# Editing a minibinder against a VRR-NUC domain-containing protein

The target is a VRR-NUC domain-containing protein from Thalassococcus sp. S3.

Target sequence: MKSHISHLVGDSAWEGHAANLFESSSSVVSYAKNDHLGFEVYYMWGGSRRRYVPDFLVELINGRTLILEIKGQDSPQKRAKKDALDQWVAAVNQAGGFGQWCGDIAFAPHQLQDIIEKHAVS

Starting binder sequence: MDYLEEIKSDPKMRLQIEAIRILARGGKDKDIKNLDKLKKLRAAADFVKSEIKKNKNFTDKERKEVIKKAKELRKEFLQ

Predicted starting complex, target first:
């Protein structure tokens, strides 16, 4: 088991597919479902400051920490979330001292492998 | 929101970033079946969350001490 997850709670087909991929991928060192880790991203939607909890944190073989959201549809709210994630990642990398971070959102299960490989390239 | 300014000015945010990286990273083993290691990961996560909840402002020394303790609870995984 590559996971340091304290528990897996009720899978959608998406989460089960992602976990299977992480377990089999040679580009993944470890991963954790972000339901216990306390990591949140803030974004603006409808004039209000909102927060969301990305689905997974994935340690890649090149040392990067991938923040990964797995969702089935592209929508304006998801784009606001992606923009906020990109801003967070850029800020952490620019501040330095926290290792290298990356982030992405999968809109369909078949994208997951390509996303992992894209970020695992050194 | 300017995350870079928050990261630079808010020690709680810096502590959380350091902590979640520690907690998301396992050892080098891909097949972890060691319950003791999983318990240590959980204990480190709970410790950091408790410390963040207790303290609205950390000095750099206090932040480093929390991170040091979390690493001890989980064995040092950060390079």
């Amino acid at each position: 088991m590559k996971s340091h997850i304290s528990h897996l709670v009720g899978d959608s087909a998406w989460e089960g597919h992602a976990a299977n991929l992480f377990e089999s991928s040679s580009s993944v060192v470890s991963y954790a479902k972000n339901d216990h880790l306390g990591f949140e991203v803030y974004y603006m939607w409808g004039g209000s400051r909102r927060r969301y909890v990305p689905d997974f944190l994935v340690e890649l073989i090149n040392g990067r920490t991938l923040i990964l959201e797995i969702k089935g549809q592209d929508s304006p709210q998801k784009r606001a979330k992606k923009d906020a994630l990109d801003q967070w990642v850029a800020a952490v990398n620019q501040a330095g001292g926290f290792g290298q971070w990356c982030g992405d959102i999968a809109f369909a299960p078949h994208q997951l492998q390509d996303i992992i490989e894209k970020h695992a390239v050194s | 929101m300017d995350y870079l300014e928050e990261i630079k000015s808010d020690p709680k945010m810096r502590l959380q970033i350091e902590a979640i990286r520690i907690l998301a990273r396992g050892g080098k083993d891909k097949d972890i079946k060691n319950l003791d290691k999983l318990k240590k990961l959980r204990a480190a996560a709970d410790f950091v969350k408790s410390e963040i909840k207790k303290n609205k402002n950390f000095t750099d020394k206090e932040r480093k001490e929390v991170i040091k303790k979390a690493k001890e609870l989980r064995k040092e995984f950060l390079q």

All structures and binding outcomes described here are computed predictions, not measurements.

## Mutant 1: E18L

E18L is predicted to leave the stability of the complex about the same. In the binder's second helix, Glu18 rests against target Phe98, and leucine does likewise. That contact seems to gain little from trading a charge for a hydrophobic side chain. The starting design remains the parent sequence, the best design so far and the base for the next edit.

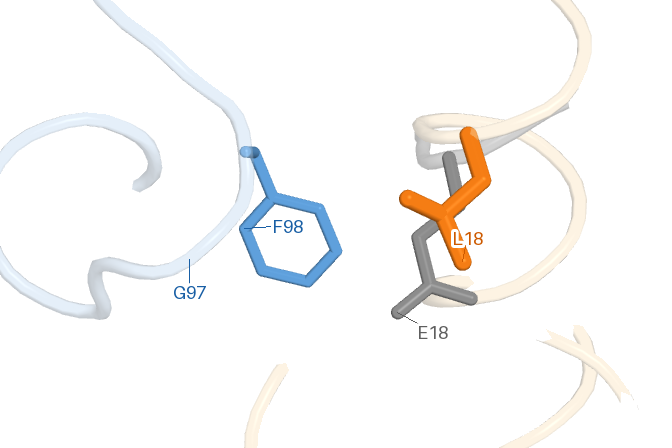
E18L beside target Gly97 and Phe98, with the old side chain in gray, the new one in orange and target residues in blue. Throughout, dashed lines are the polar contacts of just the one model drawn; the discussion ignores those that don't recur across predictions.

## Mutant 2: I17F, I20V and D31E

Together, I17F, I20V and D31E are predicted to destabilize the complex severely. In the parent sequence, Ile17 on helix 2 sits among target Trp88, Val92, Phe98 and Trp101, while binder Ile20 meets target Phe39 and Trp101. The binder's loop residue Asp31 has no lasting contact.

The mutant cannot be placed on the target with confidence. Phenylalanine may crowd this hydrophobic patch, or valine may underfill it, but their effects cannot be separated. All three edits are dropped.

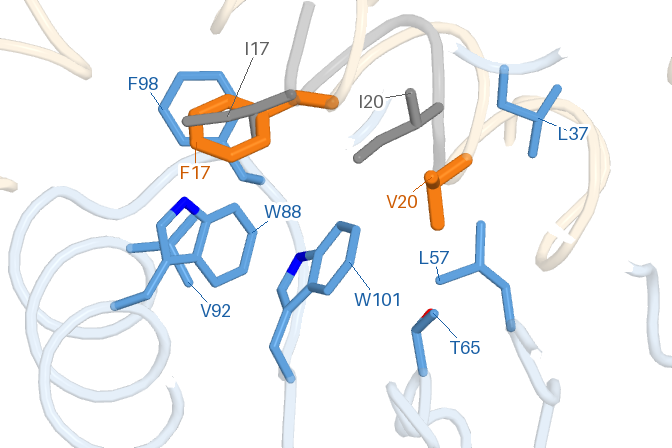
I17F and I20V with target residues including Trp88, Val92, Phe98 and Trp101.

## Mutant 3: R21K and L23E

Predicted stability hardly moves with R21K and L23E, both on helix 2. Like the arginine it replaces, Lys21 hydrogen bonds to the backbone of target Phe98 and lies against Phe98 and Trp101.

Binder Leu23 touches only target Leu37, whereas Glu23 also reaches Ala32, His36 and Leu57 and hydrogen bonds to His36. Among other shifts, binder Arg42 loses its own hydrogen bond to that histidine, so gains and losses may cancel. The parent sequence stays.

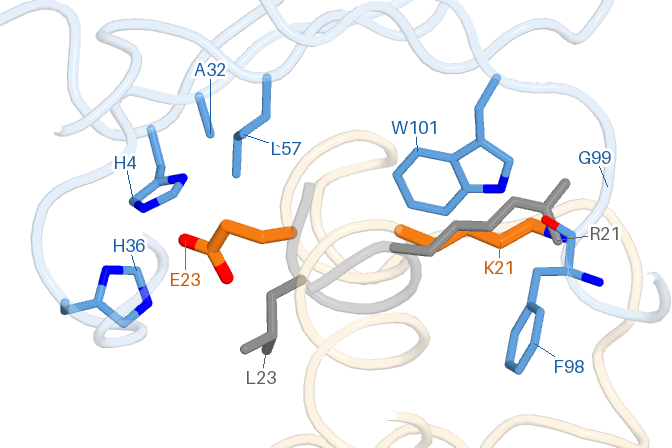
R21K and L23E with target residues including Ala32, His36, Leu57, Phe98 and Trp101.

## Mutant 4: G27A and D31K

The pair G27A and D31K is predicted to neither stabilize nor destabilize the complex. Both lie in the binder's loop after helix 2. Gly27 grazes target Val29, and alanine only brushes target Ser30 and Tyr31. Lys31 gains a backbone hydrogen bond to target Glu23 that Asp31 lacks, to no evident benefit. Neither edit is kept.

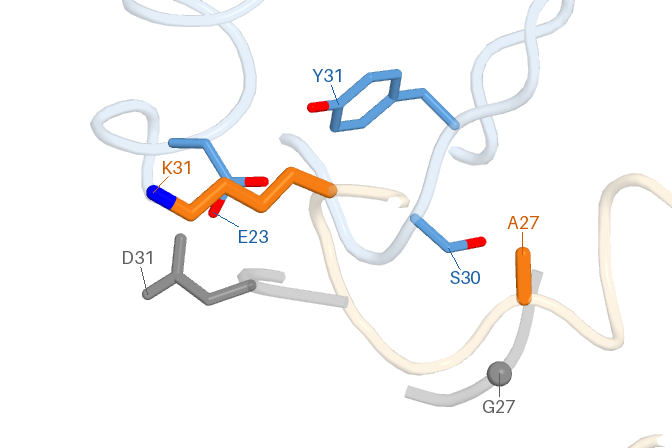
G27A and D31K near target Glu23, Ser30 and Tyr31, with the old binder laid onto the new pose.

## Mutant 5: K37R

With K37R, the complex is predicted to be about as stable as before. Neither lysine nor arginine at this helix 3 position holds a contact with the target, and the positive charge is preserved, which probably explains the indifference. The parent sequence keeps Lys37.

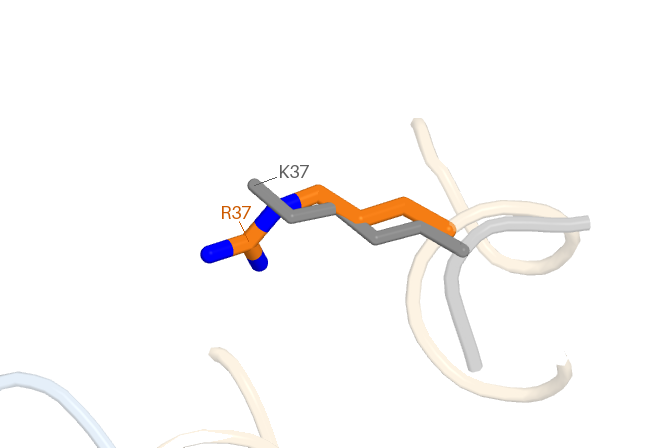
K37R, with the old binder laid onto the new pose and no target residue close enough to draw.

## Mutant 6: I7F

I7F is predicted to destabilize the complex greatly. Ile7, on the binder's first helix, nestles against target Ala91, Val92 and Phe98, and with phenylalanine there, no reliable binding pose emerges. Both residues are hydrophobic, so the likely problem is shape: a rigid ring may not fit a space that suits a smaller, branched side chain. Ile7 stays.

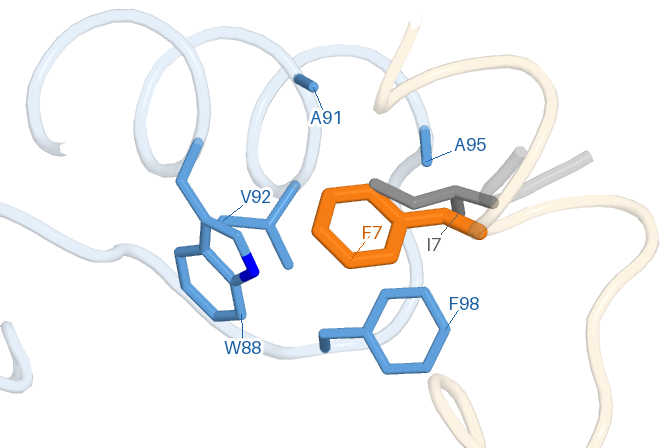
I7F among target Trp88, Ala91, Val92, Ala95 and Phe98.

## Mutant 7: Y3F and A24M

Combining Y3F with A24M is predicted to stabilize the complex. On helix 1, Tyr3 hydrogen bonds to the backbone of target Tyr42 and leans on Trp88. Phenylalanine gives up that bond but contacts target Tyr42, Ala84, Gln87 and Trp88.

At the end of helix 2, Ala24 touches target Leu57 and makes a backbone hydrogen bond to Ser30. Methionine loses the bond and stretches across Leu57, Val58, Glu59 and Thr65 on the target's strands. Each edit trades a hydrogen bond for broader packing, and either could account for the gain. This mutant becomes the parent sequence.

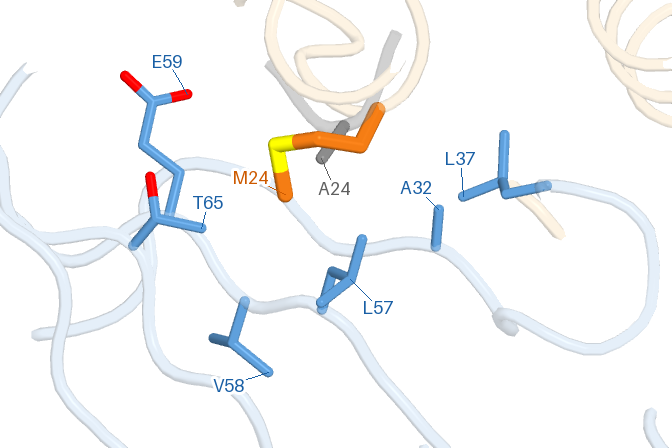
A24M with target residues including Leu57, Val58, Glu59 and Thr65.

## Mutant 8: K33Y

The loop edit K33Y is predicted to stabilize the complex. Binder Lys33 only skims target Asn20, tyrosine makes no persistent contact in this model, and binder Arg25 loses a hydrogen bond to target Thr65. The contacts therefore do not explain the improvement. Tyr33 is carried forward in the parent sequence.

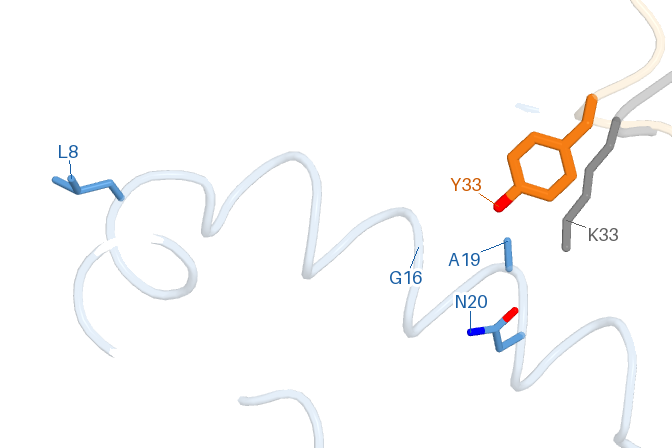
K33Y near target Leu8, Gly16, Ala19 and Asn20.

## Mutant 9: E6S and L23M

E6S and L23M together are predicted to destabilize the complex sharply. Beforehand, Glu6 on helix 1 lightly touches target Arg49, and Leu23 on helix 2 rests on target Leu37. Afterward, the pose is too uncertain to read. Such modest contacts do not account for so large a loss, and neither edit can be singled out. Both are discarded.

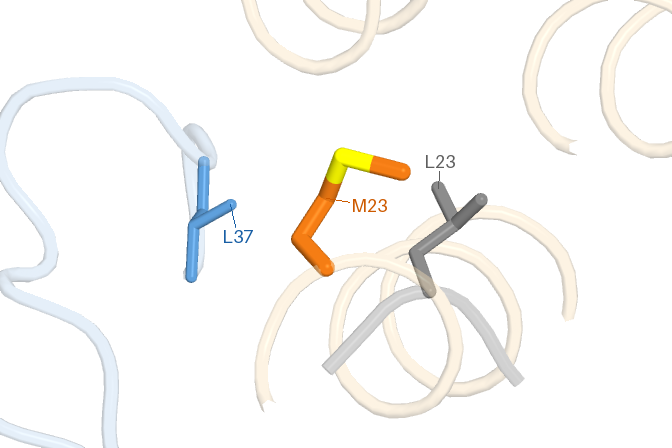
L23M beside target Leu37.

## Mutant 10: E5K, D29Q and N55I

As a set, E5K, D29Q and N55I are predicted to stabilize the complex. Binder position 5, in helix 1, and position 55, in a later loop, have no regular target contact before or after. Asp29 has none either, but Gln29 reaches from its loop to lie against target Val28 and hydrogen bond to its backbone.

Glutamine is longer than aspartate and can donate a hydrogen bond, making it a plausible contributor, though it is never tested alone. Contacts also shift elsewhere, with binder Ile20 taking up target Leu37 as binder Leu41 draws away. All three edits join the parent sequence.

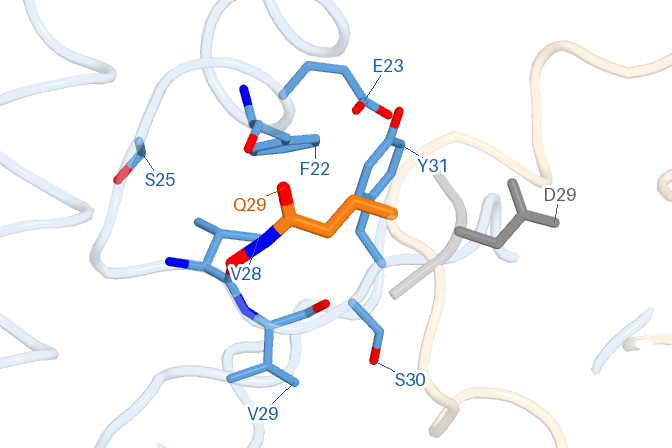
D29Q near target Val28, Val29 and Ser30, with the old binder laid onto the new pose.

## Mutant 11: M24I, G27M and Y33N

A large destabilization is predicted for M24I, G27M and Y33N. At the end of helix 2, Ile24 regains the backbone hydrogen bond to target Ser30 and touches Ala32 and Leu57, but lacks methionine's reach to Val58, Glu59 and Thr65. In the loop, Met27 merely grazes target Ser30 and Tyr31.

Binder Tyr33 rests on target Ala19 in the current parent sequence, and asparagine loses that contact. Reduced packing at positions 24 and 33 is a reasonable guess at the cause. None of the edits is kept.

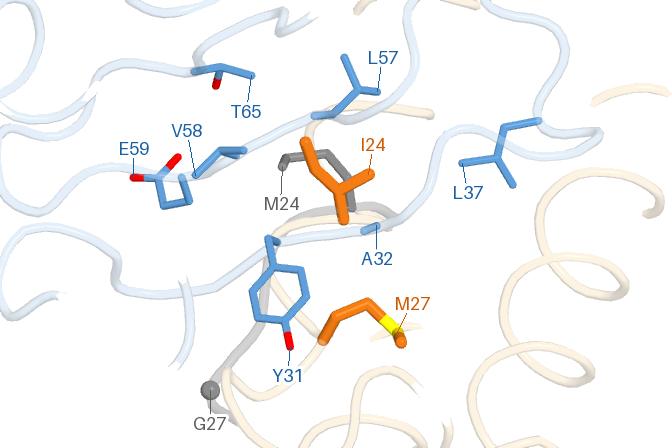
M24I and G27M with target residues including Tyr31, Ala32, Leu57, Glu59 and Thr65.

## Mutant 12: G27F, K30R and R42H

The combination of G27F, K30R and R42H is predicted to destabilize the complex. The binder's loop actually gains contacts: Phe27 meets target Ala32, and Arg30 keeps lysine's interactions with target Glu23 while adding a salt bridge.

On helix 3, His42 still touches target His36 and avoids arginine's closeness to the like charge of target Lys33, but it loses a salt bridge to target Asp35. Binder Phe3, Ile20 and Met24 also shed some packing. These losses may outweigh the gains, and the parent sequence is unchanged.

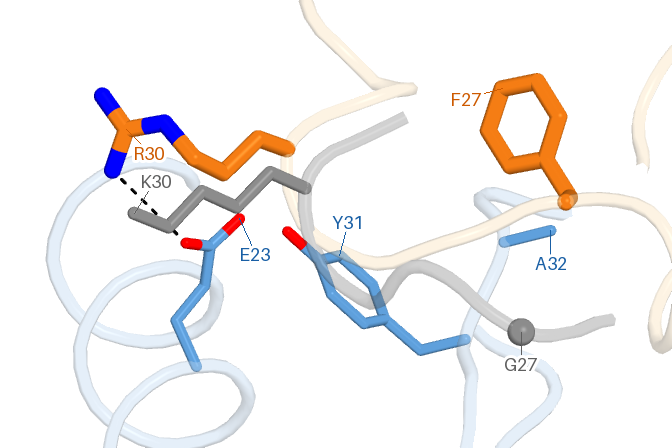
K30R and G27F near target Glu23, Tyr31 and Ala32.

## Mutant 13: L4E, R14K and L41R

L4E, R14K and L41R are predicted to strongly destabilize the complex. Leu4 on helix 1 lies along Ala91, Gln94 and Ala95 of a target helix, and glutamate loses Ala95 while bringing a charge to a largely nonpolar surface. On helix 2, Lys14 keeps arginine's contact with target Phe98. On helix 3, Leu41 brushes target Ala32 and Leu37, whereas arginine holds no contact.

Replacing either leucine with a charged residue could be costly. The edits are set aside.

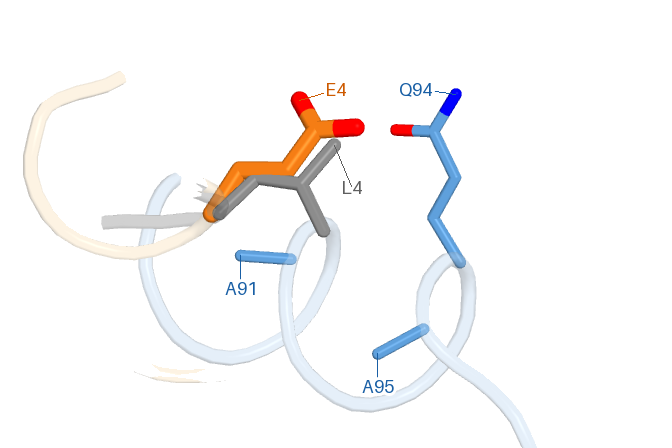
L4E beside target Ala91, Gln94 and Ala95.

## Mutant 14: F3Y and E76K

Pairing F3Y with E76K is predicted to destabilize the complex. Binder Tyr3 recovers its hydrogen bond to the backbone of target Tyr42 and still meets Gln87 and Trp88, but loses phenylalanine's packing against Tyr42 and Ala84. Position 76, on helix 4, has no settled contact either way.

Alongside mutant 7, this suggests that packing is worth more than the hydroxyl's bond, although E76K could contribute and binder Arg42 also loses its salt bridge to target Asp35. The parent sequence keeps Phe3 and Glu76.

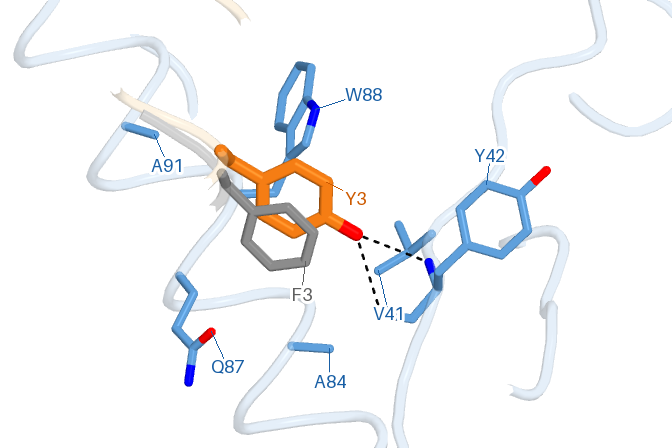
F3Y with target residues including Tyr42, Ala84, Gln87 and Trp88.

## Mutant 15: E6Y

On its own, E6Y is predicted to destabilize the complex severely. In the current parent sequence, Glu6 on helix 1 lies against target Tyr42 and hydrogen bonds to it, while tyrosine finds no steady partner.

A carboxylate may suit this spot better than a bulky ring. Mutant 9 also removes Glu6 and fares badly, but before the Tyr42 contact appears, so that bond may not be the whole story. Glu6 is retained.

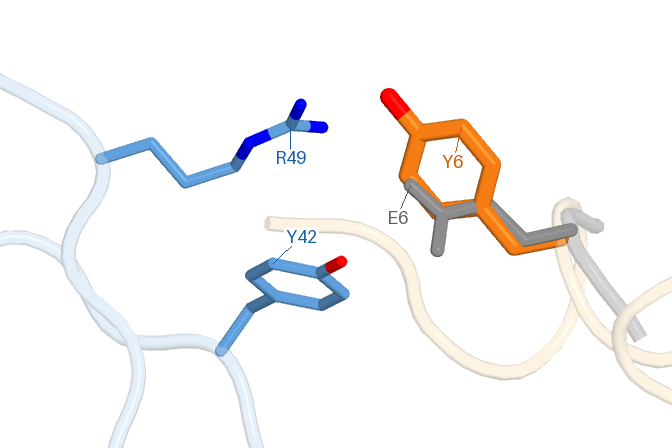
E6Y near target Tyr42 and Arg49.

## Mutant 16: I17L, I32A and L41N

For I17L, I32A and L41N, the prediction is a greatly destabilized complex. On helix 2, Leu17 keeps target Trp88 and Phe98 but exchanges Val92 for Phe39 and Trp101, and binder Ile7 loses its hold on target Phe98.

In the binder's loop, Ile32 fits against target Tyr31, Ala32, Lys33 and Phe56, whereas alanine scarcely reaches Ala19 and Tyr31. Asn41 on helix 3 loses leucine's light contacts. Shrinking Ile32 removes the most packing, though any of the edits may share the blame. None is carried forward.

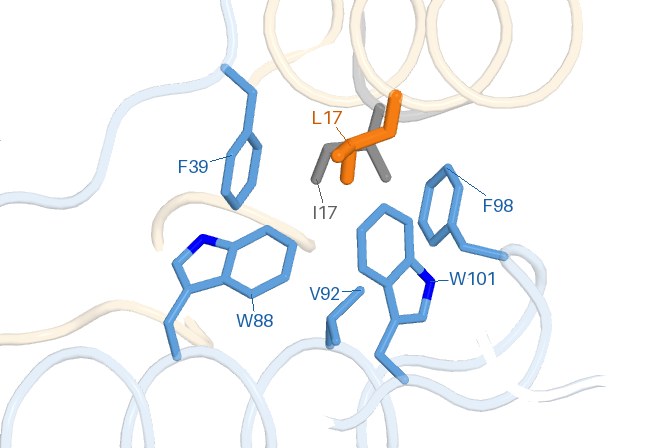
I17L among target Phe39, Trp88, Val92, Phe98 and Trp101.

## The final design

The best design is mutant 10, which carries Y3F, E5K, A24M, D29Q, K33Y and N55I. It is predicted to form a far more stable complex than the starting binder, and its interface is modelled with confidence.

Final binder sequence: MDFLKEIKSDPKMRLQIEAIRILMRGGKQKDIYNLDKLKKLRAAADFVKSEIKKIKNFTDKERKEVIKKAKELRKEFLQ

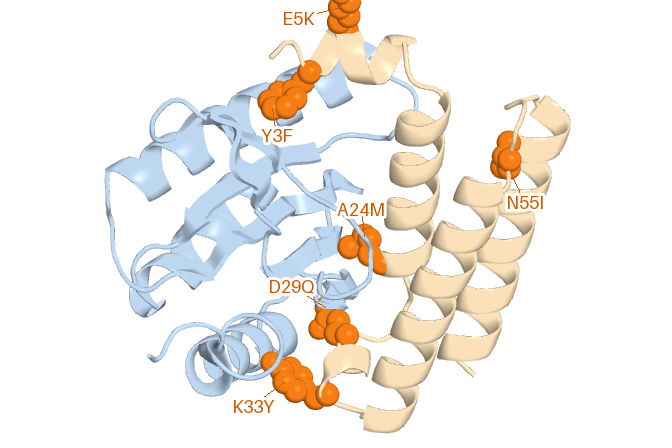
The whole final complex, with the target in pale blue, the binder in pale orange and side chains that differ from the start as orange spheres.

## What this target wants from a binder

The predictions favor well-fitted hydrophobic side chains on the target patch around Trp88, Ala91, Val92 and Phe98. Binder Phe3, Leu4, Ile7 and Ile17 cover it, with Ile20 on nearby target Leu37 and Phe39. At the edge, either arginine or lysine at binder position 21 can hydrogen bond to the backbone of target Phe98.

Along the target's strands, they favor a long, flexible Met24 and a branched, hydrophobic Ile32, with tyrosine next door at binder position 33. Polar contacts complete the modelled interface: binder Glu6 with target Tyr42, Gln29 with the backbone of target Val28, and salt bridges from Arg25 to target Glu59 and from Arg42 to target Asp35.

The clearest things to avoid in the binder are phenylalanine at position 7 and tyrosine at position 6, each predicted to be very costly alone. With less certainty, because the edits come in groups, the predictions also argue against charging Leu4 or Leu41, reshaping Ile17 or Ile20, shortening Met24 or Ile32, and replacing Arg42. Extra contacts at positions 23, 27, 30 and 31 bring no predicted gain in the mutants that carry them.